User: A methionine on one of the target's loops is surrounded by nanobody side chains. What are these two proteins?

Advisor: The target is an alphaproteobacterial peptidylprolyl isomerase, and the binder is a nanobody (VHH). All structures and outcomes here are computed, with no binding measurements behind them.

User: Here are the sequences, numbered sequentially along each chain rather than by an antibody scheme.

Target: MKARFQTECGEFEIRLFLKEAPRTAGYFRDLISKGALDGSFFFRIVGSENASMRKENPIEVIQGGLREEDAQPVAPIAHEPTSQTGLSHKKWTLSTARHGAGETFGSFFICMRDEPELDYGGKRHPDGLGFAAFGEVVSGFETVNRIYERREAEEFLKNQIVITRCALV

Starting binder: QVQLQESGGGLVQAGGSLRLSCAVSGIRVRFSQMYWYRQAPGKQRELVAIIEGDGATEYADSAKGRFTISRDNTKNTVYLQMDNLKPEDTAVYYCNARNYRGTYWGQGTQVTVSS

Predicted complex (target, then binder):
């Protein structure tokens, strides 16, 4: 199952891994089907040059979706670690942003490089459970690169990038 | 409407301890990158410690092993435990928050370490 993102930087499409990560991919499928990501933003971009505040296990990602004020009540979704799903955080992988295991608020990130420290047993998250990968970019890679090139001196964007529409295709 | 209020500064003898607090309103600390900075007279403001929303922490070299950043998400408060204080730690200490809404600073709290 695929979803198409329309952004102010252009269009891209993702595949949702509904078989491998049914809880996480299902959650985002349901958000997309309700139009919940329409008018949302890419609001954080982490690159090597702006991640100076966290030097250990740096990442390169673009992050978007729902923000705190848009967040639904935090309902635990059983965490789907990469050790369980067989997925891994490669360039173009979509994964859920989280604070604690199972705590999602409709925010996702896209890996701009291979990020093995985001997998189960990796060092990026202090609890060692990694992040729940649930999809991958399948087209519009230049659009995703254009979004990444909008990174700023700080990780949180002052000039957020609108996701004008996100729909299942 | 976002407010960061530091407290817990004061005068302490070298080798002593202080615990700084940063009470936050208008944003949630659990969804923010939270920082402590300090500025000594005549010097540039410098990073001391970070706690991110996922609980990851990092410290400036000058703070490692002596300072501990922590938070209480239910009280929406960030802390800096400062142990084995030295005269070089004398500064105004600032709380800072960064999230998708912007960057926010507290007014600072004075820490003075006498020999």
């Amino acid at each position: 199952m695929k979803a198409r993102f329309q952004t102010e930087c252009g269009e891209f499409e993702i595949r949702l891994f509904l078989k491998e990560a049914p809880r996480t991919a299902g959650y985002f499928r349901d958000l997309i089907s309700k139009g919940a990501l329409d008018g949302s933003f890419f609001f954080r971009i982490v690159g090597s040059e702006n991640a100076s505040m966290r030097k250990e296990n740096p990442i390169e990602v673009i992050q978007g979706g729902l923000r705190e004020e848009d967040a639904q009540p935090v309902a635990p979704i059983a965490h789907e670690p990469t050790s369980q799903t067989g997925l891994s955080h490669k360039k173009w992988t979509l994964s859920t942003a989280r604070h604690g295991a199972g705590e999602t608020f409709g925010s996702f990130f896209i890996c701009m490089r291979d990020e093995p420290e985001l997998d189960y047993g990796g060092k990026r998250h202090p609890d060692g459970l990694g992040f729940a990968a649930f999809g991958e970019v399948v087209s519009g890679f230049e659009t995703v690169n254009r979004i990444y090139e909008r990174r700023e001196a700080e990780e949180f964007l002052k000039n957020q990038i609108v996701i004008t529409r996100c729909a299942l295709v | 409407q976002v407010q960061l209020q530091e407290s817990g500064g004061g005068l302490v003898q070298a080798g002593g301890s202080l615990r700084l607090s940063c009470a936050v309103s208008g944003i949630r600390v659990r969804f923010s990158q939270m920082y402590w900075y300090r500025q000594a007279p005549g010097k540039q403001r410098e990073l001391v410690a970070i706690i991110e929303g996922d609980g990851a922490t990092e410290y400036a070299d000058s703070a490692k092993g002596r300072f501990t950043i922590s938070r209480d998400n239910t009280k929406n408060t960030v802390y800096l435990q400062m142990d084995n204080l030295k005269p070089e730690d004398t500064a105004v200490y600032y709380c800072n928050a960064r999230n998708y809404r912007g960057t926010y600073w507290g007014q600072g709290t004075q820490v003075t370490v006498s020999s």

The start is our first reference. Binder I50 in CDR2 rests against that methionine, target M53, and binder R98 in CDR3 forms a salt bridge with target E154. What does I50S/R98Y do?

Advisor: The variant ranks worse. S50 still touches M53, and Y98 lies against target F156, hydrogen-bonding to the backbone there and at E155. The salt bridge is gone, however, and binder Y100 loses target F43 and Q160. Those losses may outweigh the gains.

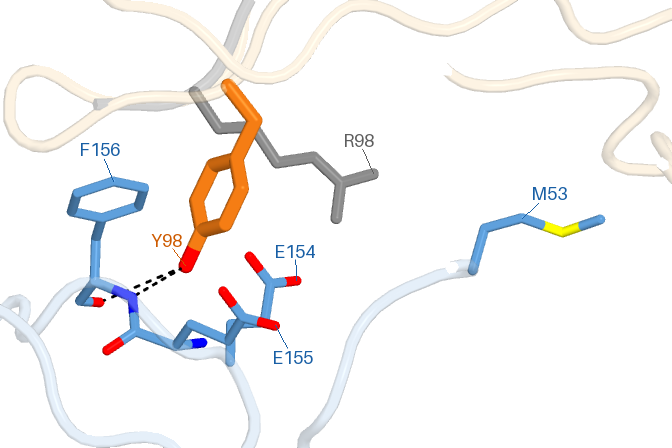
R98Y near target E154, E155 and F156, with the old side chain gray, the new one orange and target residues blue. Only one of the repeated predictions is pictured each time, with dashes for its possible hydrogen bonds; only those that persist from model to model count as bonds in the text.

User: What about R28V/Y100M? Binder R28 in CDR1 pairs with target E68. Y100 in CDR3 touches target F43, R67, E68, E69 and F156, hydrogen-bonding to E69 and Q160.

Advisor: Predicted binding is weaker. V28 makes no lasting contact, while M100 keeps only F43, R67 and Q160. Methionine lacks tyrosine's polar tip, which may matter along this acidic stretch. Binder R101 also ends up near the like-charged target R67.

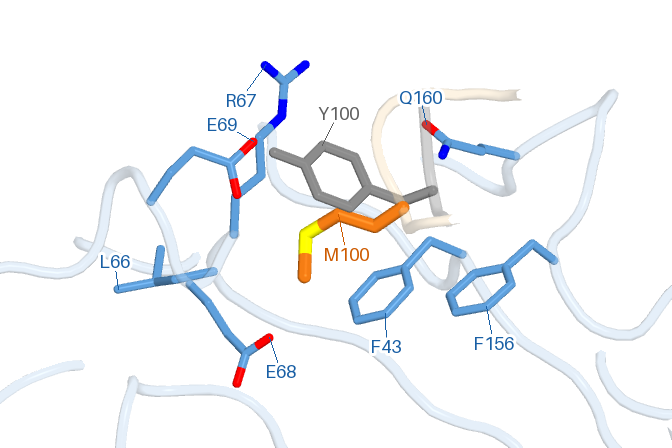
Y100M among target F43, R67, E68, E69 and F156.

User: And R28L/Q33E/E52Y? Besides R28's link to target E68, binder Q33 hydrogen-bonds to target E155 and touches F156, and binder E52 pairs with target R54.

Advisor: This ranks far worse, and the model cannot place the binder reliably. Plausibly, putting an acid beside E155 while removing a partner of R54 is costly, but the edits cannot be separated.

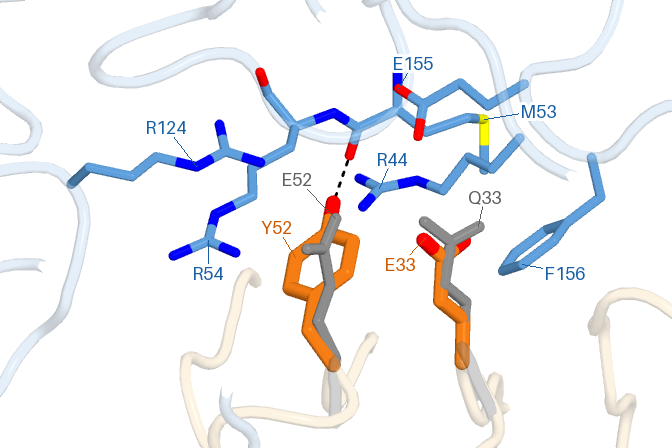
Q33E and E52Y with target R54, E155 and F156.

User: What if R28L comes alone, replacing the arginine that pairs with target E68?

Advisor: The ranking is about the same, so the reference stays. L28 touches target E69 and hydrogen-bonds to it through its own backbone, while binder R30 loses its salt bridge to target E103. R28's charge seems dispensable, which points to Q33E or E52Y in the previous variant.

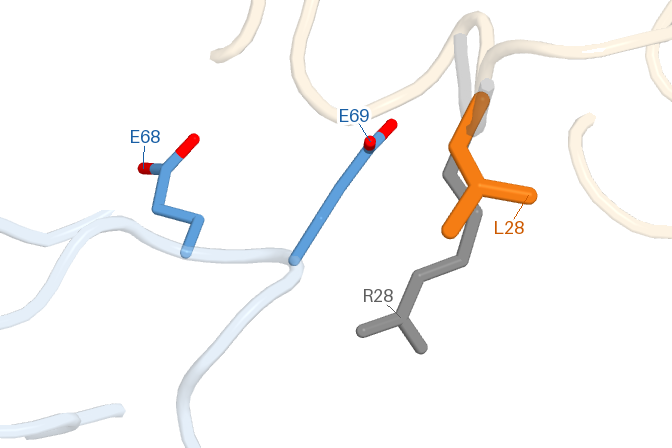
R28L beside target E68 and E69.

User: Binder A56 in CDR2 touches target R54 and P126. How does A56Y fare?

Advisor: It ranks better and becomes the reference. Y56 lies against R54, though the P126 contact goes, as do hydrogen bonds from binder G53 to target H99 and binder E58 to target E56. A broad aromatic ring probably covers the arginine better than a methyl group can.

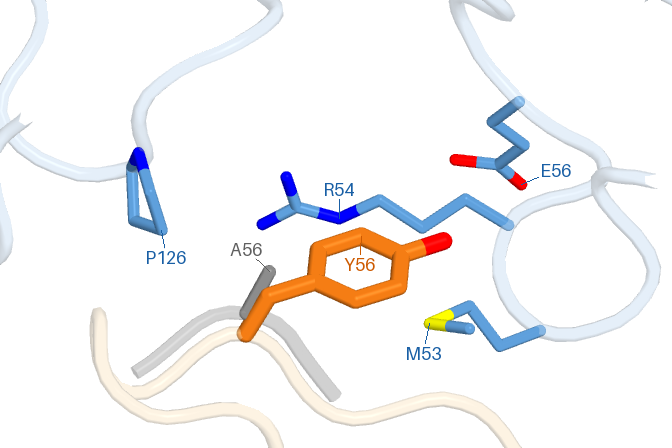
A56Y near target R54, E56 and P126.

User: Next is F31R/N99S/Y100R. Binder F31 in CDR1 touches target E68 and H99, and binder N99 grazes target F156. Y100 contacts target F43, R67, E69, F156 and Q160.

Advisor: By the model, this variant is more likely to bind, and all its edits carry forward. R31 hydrogen-bonds to the backbone of target A71, and S99 still only grazes F156. R100 lies along target F43, E68 and F156, bonds to the L66 backbone and keeps Q160. Arginine may suit a patch that is both aromatic and acidic, though no single edit can take the credit.

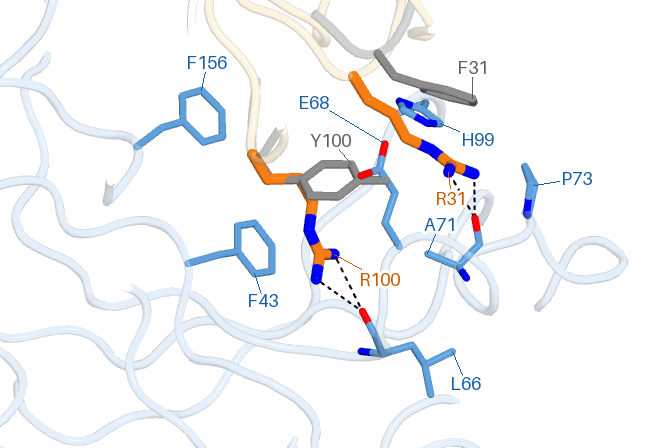
Y100R and F31R with target F43, L66, E68, A71, H99 and F156.

User: What happens with E58Q/R98V/S99I? Binder E58 touches target K55 and bonds to its backbone. Binder R98 now only brushes target E154 and F156, and S99 brushes F156.

Advisor: Predicted binding is much weaker, with no dependable pose. The edits remove a charge near K55 and another near E154. They also put adjacent beta-branched residues into CDR3, which could distort the loop.

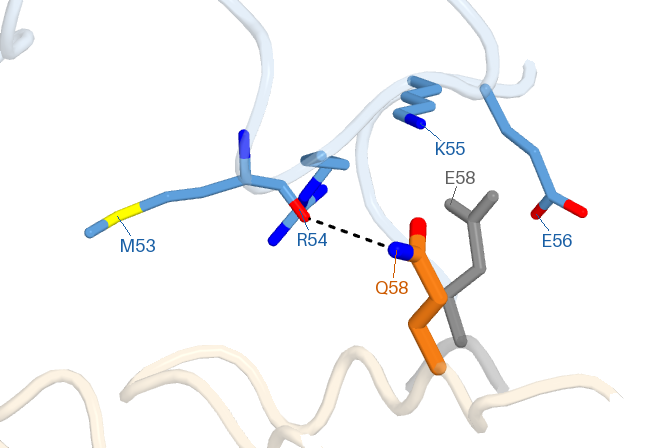
E58Q near target R54, K55 and E56.

User: In CDR2, binder G53 and G55 lightly touch target H99 and P126, respectively. Binder D54 pairs with target R54 and contacts H125 and P126. What of G53N/D54Y/G55V?

Advisor: It ranks far worse, and no convincing complex emerges. Glycines allow tight turns, so replacing both may strain the loop just as it loses an acid and gains bulk.

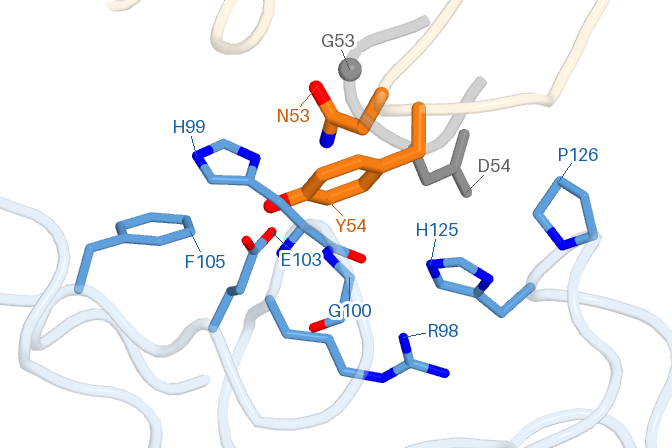
D54Y and G53N, laid onto the reference pose, near target H99, H125 and P126.

User: How about R30Y/R31K/R98T? Binder R30 touches target H99, R31 touches and bonds to target A71, and binder R98 skims target E154 and F156.

Advisor: The variant is much less likely to bind, by the model. Yet Y30 contacts H99, K31 keeps the A71 hydrogen bond, T98 touches F156, and binder R100 gains a salt bridge to target E68. These contacts do not explain the drop.

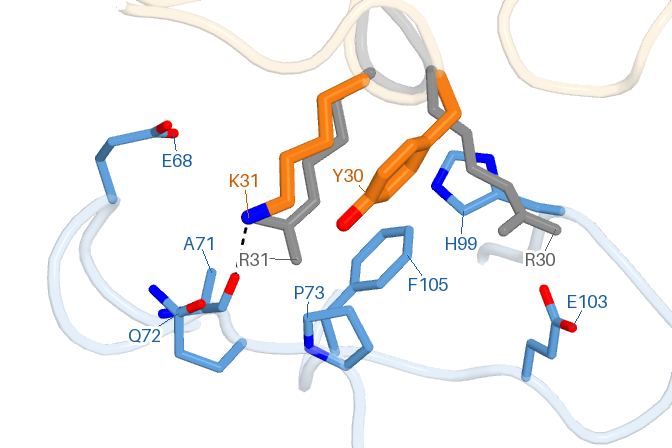
R31K and R30Y near target A71, P73 and H99.

User: And D54T/R98N/S99G? Binder D54 meets target R54, H125 and P126, while binder R98 and S99 sit loosely by target F156.

Advisor: That ranks worse, and the binder docks differently. T54 now hydrogen-bonds to target E68, N98 to target R67 and L157, and G99 to target Q160. Losing charged residues on both loops may leave the original orientation less well anchored.

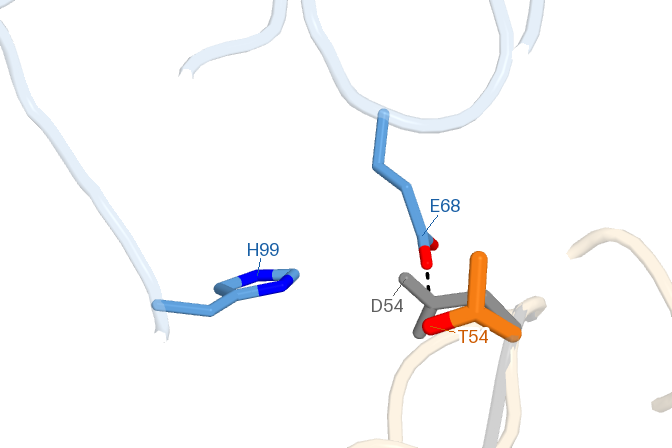
D54T with target E68 and H99, the old binder laid onto the new pose.

User: What does R30Y do alone, given that binder R30 rests against target H99?

Advisor: Predicted binding is essentially unchanged, and the reference stands. Y30 keeps H99 and adds target P73, including a bond to its backbone, while binder E58 loses its bond to target K55. Position 30 looks tolerant, so the earlier drop with R30Y more likely involves R31K or R98T.

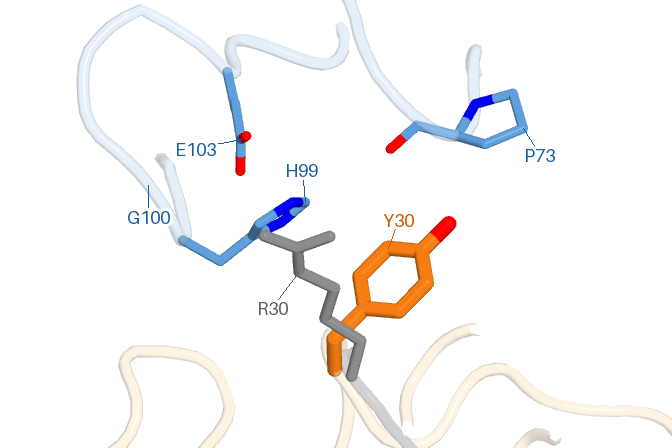
R30Y beside target P73 and H99.

User: Binder R98 has only slight contact with target E154 and F156. What about R98I alone?

Advisor: It ranks far worse, and the model finds no trustworthy pose. Such light contact hardly accounts for that. The arginine may supply positive charge near E154 or support CDR3's shape. Either would fit the poorer variants carrying tyrosine, valine, threonine or asparagine here.

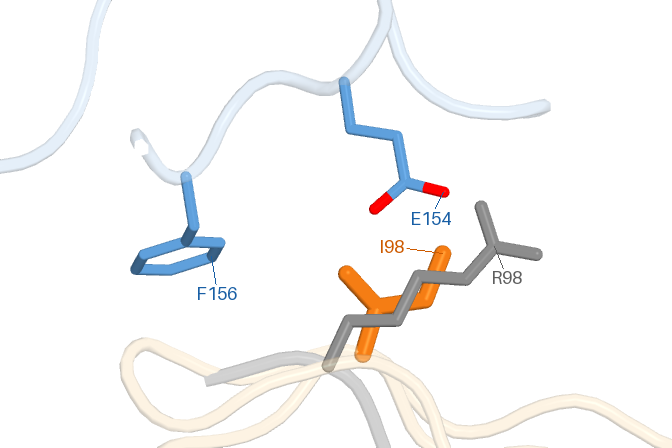
R98I near target E154 and F156.

User: Binder R100 lies along target F43, E68 and F156, bonding to L66 and Q160. How does R100N compare?

Advisor: Predicted binding is far weaker. N100 keeps F43, F156 and Q160 and touches target R67, but loses L66 and E68. Binder R31 leaves target A71 to pair with E68. The site seems to favor a long side chain with a polar end, which arginine and the original tyrosine both offer.

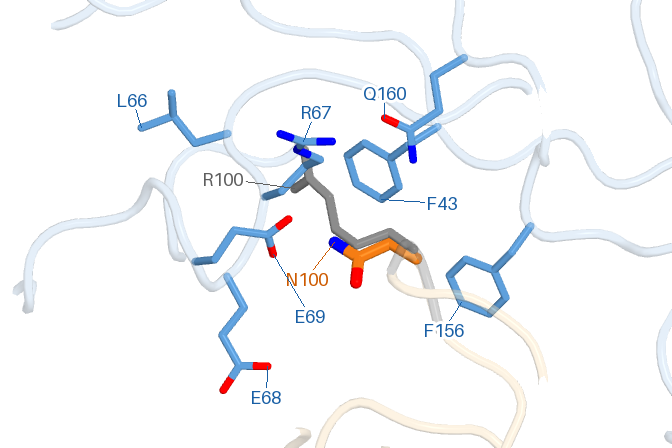
R100N among target F43, L66, R67, E68 and F156.

User: What about D54E/S99G? Binder D54 pairs with target R54 beside H125 and P126, and S99 just reaches target F156.

Advisor: The ranking falls sharply, and the binder's placement is uncertain. The charge is preserved, so the longer acid may fit poorly, or glycine may make CDR3 too flexible.

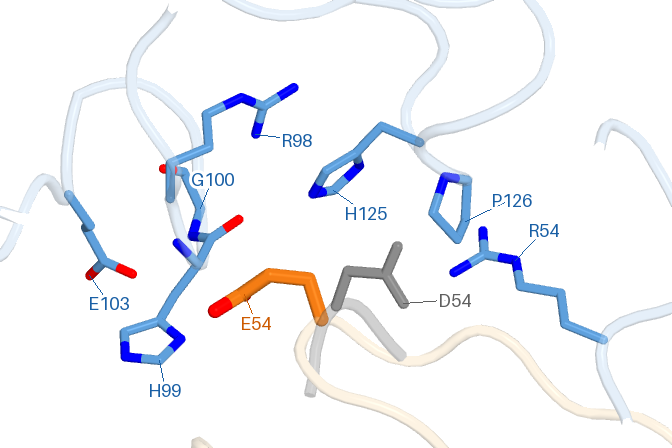
D54E, laid onto the reference pose, near target R54, H125 and P126.

User: Binder I50 now makes only faint contact with target M53, and binder E52 pairs with target R54. What comes of I50Y/E52D?

Advisor: Predicted binding is stronger, making this the reference. Y50 sits against M53, and D52 keeps the salt bridge, while binder D54 lets go of target R54 and P126. Binder Y56 gains a bond to the target K55 backbone, and R31 one to target H99. Aromatic rings pair well with methionine, and the shorter acid may leave room for the ring.

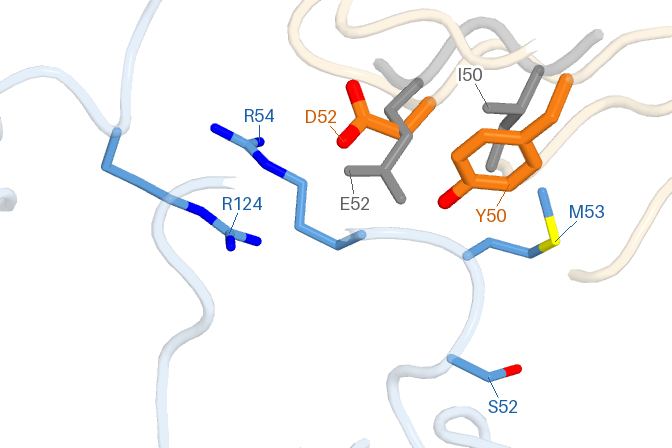
E52D and I50Y beside target M53 and R54.

User: Then D52N/D54N/R100S? Binder D52 pairs with target R54, and binder D54 touches target H125. R100 contacts target F43, L66, F156 and Q160 and now forms a salt bridge with E68.

Advisor: By the model, binding is far less likely, and no reliable pose is found. The partners of both salt bridges are removed. Shortening position 100 was already costly, so this says little about either asparagine.

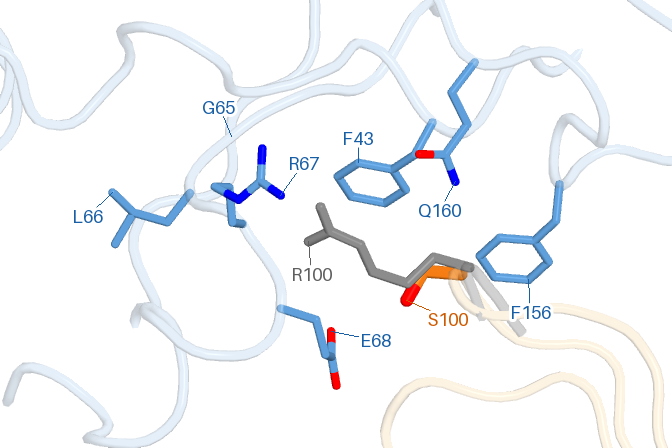
R100S, laid onto the reference pose, among target F43, L66, E68 and F156.

User: Binder Y50 sits against target M53. What does Y50I do, with D52 kept?

Advisor: It ranks worse. I50 still touches M53 and binder D54 regains target R54, but binder Y56 loses its bonds to the target backbone at K55 and E56. Tyrosine therefore helps in its own right, perhaps by positioning Y56.

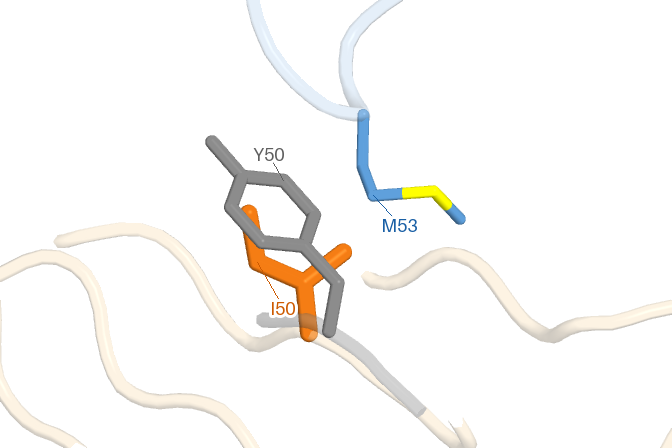
Y50I beside target M53.

User: And D54E/Y56L? Binder D54 touches target H125, while Y56 lies against target R54 and E56 and bonds to the K55 and E56 backbone.

Advisor: Predicted binding weakens. E54 touches target H125 and F131, but L56 keeps only R54, and binder E58 loses target K55. Leucine cannot replace tyrosine's hydroxyl, a likely cost, though D54E may contribute.

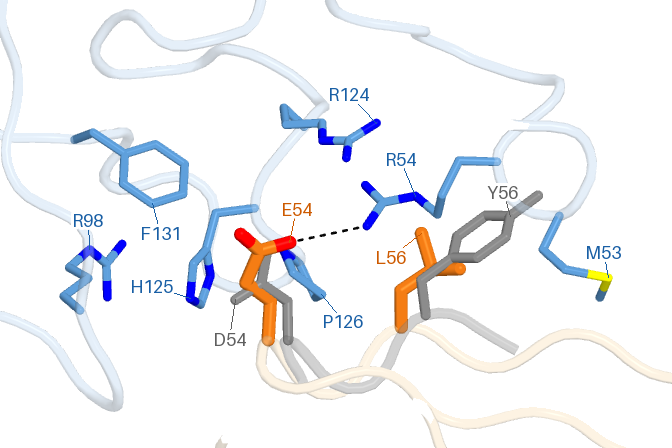
D54E and Y56L near target R54, H125 and F131.

User: Which design is best overall, and what does this target want?

Advisor: The best carries F31R/I50Y/E52D/A56Y/N99S/Y100R. It ranks far better than the start, and its interface is predicted with confidence.

Final binder: QVQLQESGGGLVQAGGSLRLSCAVSGIRVRRSQMYWYRQAPGKQRELVAYIDGDGYTEYADSAKGRFTISRDNTKNTVYLQMDNLKPEDTAVYYCNARSRRGTYWGQGTQVTVSS

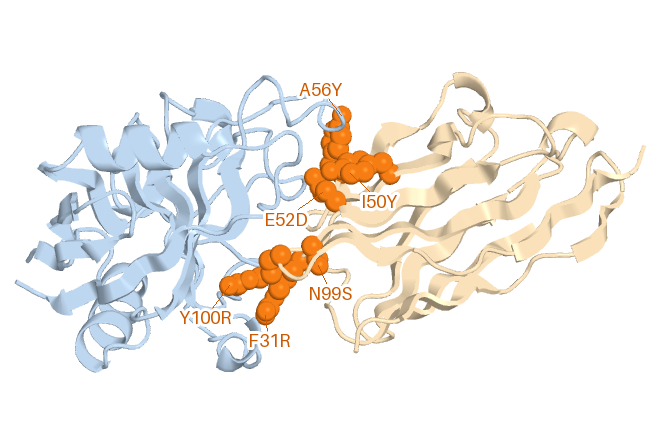
The final complex, target pale blue and binder pale orange, with changed side chains as orange spheres.

Against the target's loop from M53 to E56, the predictions favor tyrosines at binder positions 50 and 56, with an acid at 52 for target R54. In CDR3, they favor arginine at 98 near target E154 and at 100, where it spans target F43, F156 and E68. Binder R31 reaches target A71 and H99, and Q33 meets target E155, though neither is tested alone. Binder positions 28 and 30 tolerate leucine and tyrosine, respectively.

The predictions argue against shortening binder position 100, replacing the arginine at 98, or giving up either tyrosine. Less certainly, because the edits come in groups, they discourage an acid at 33 and changes to the binder's G53, D54 and G55 turn.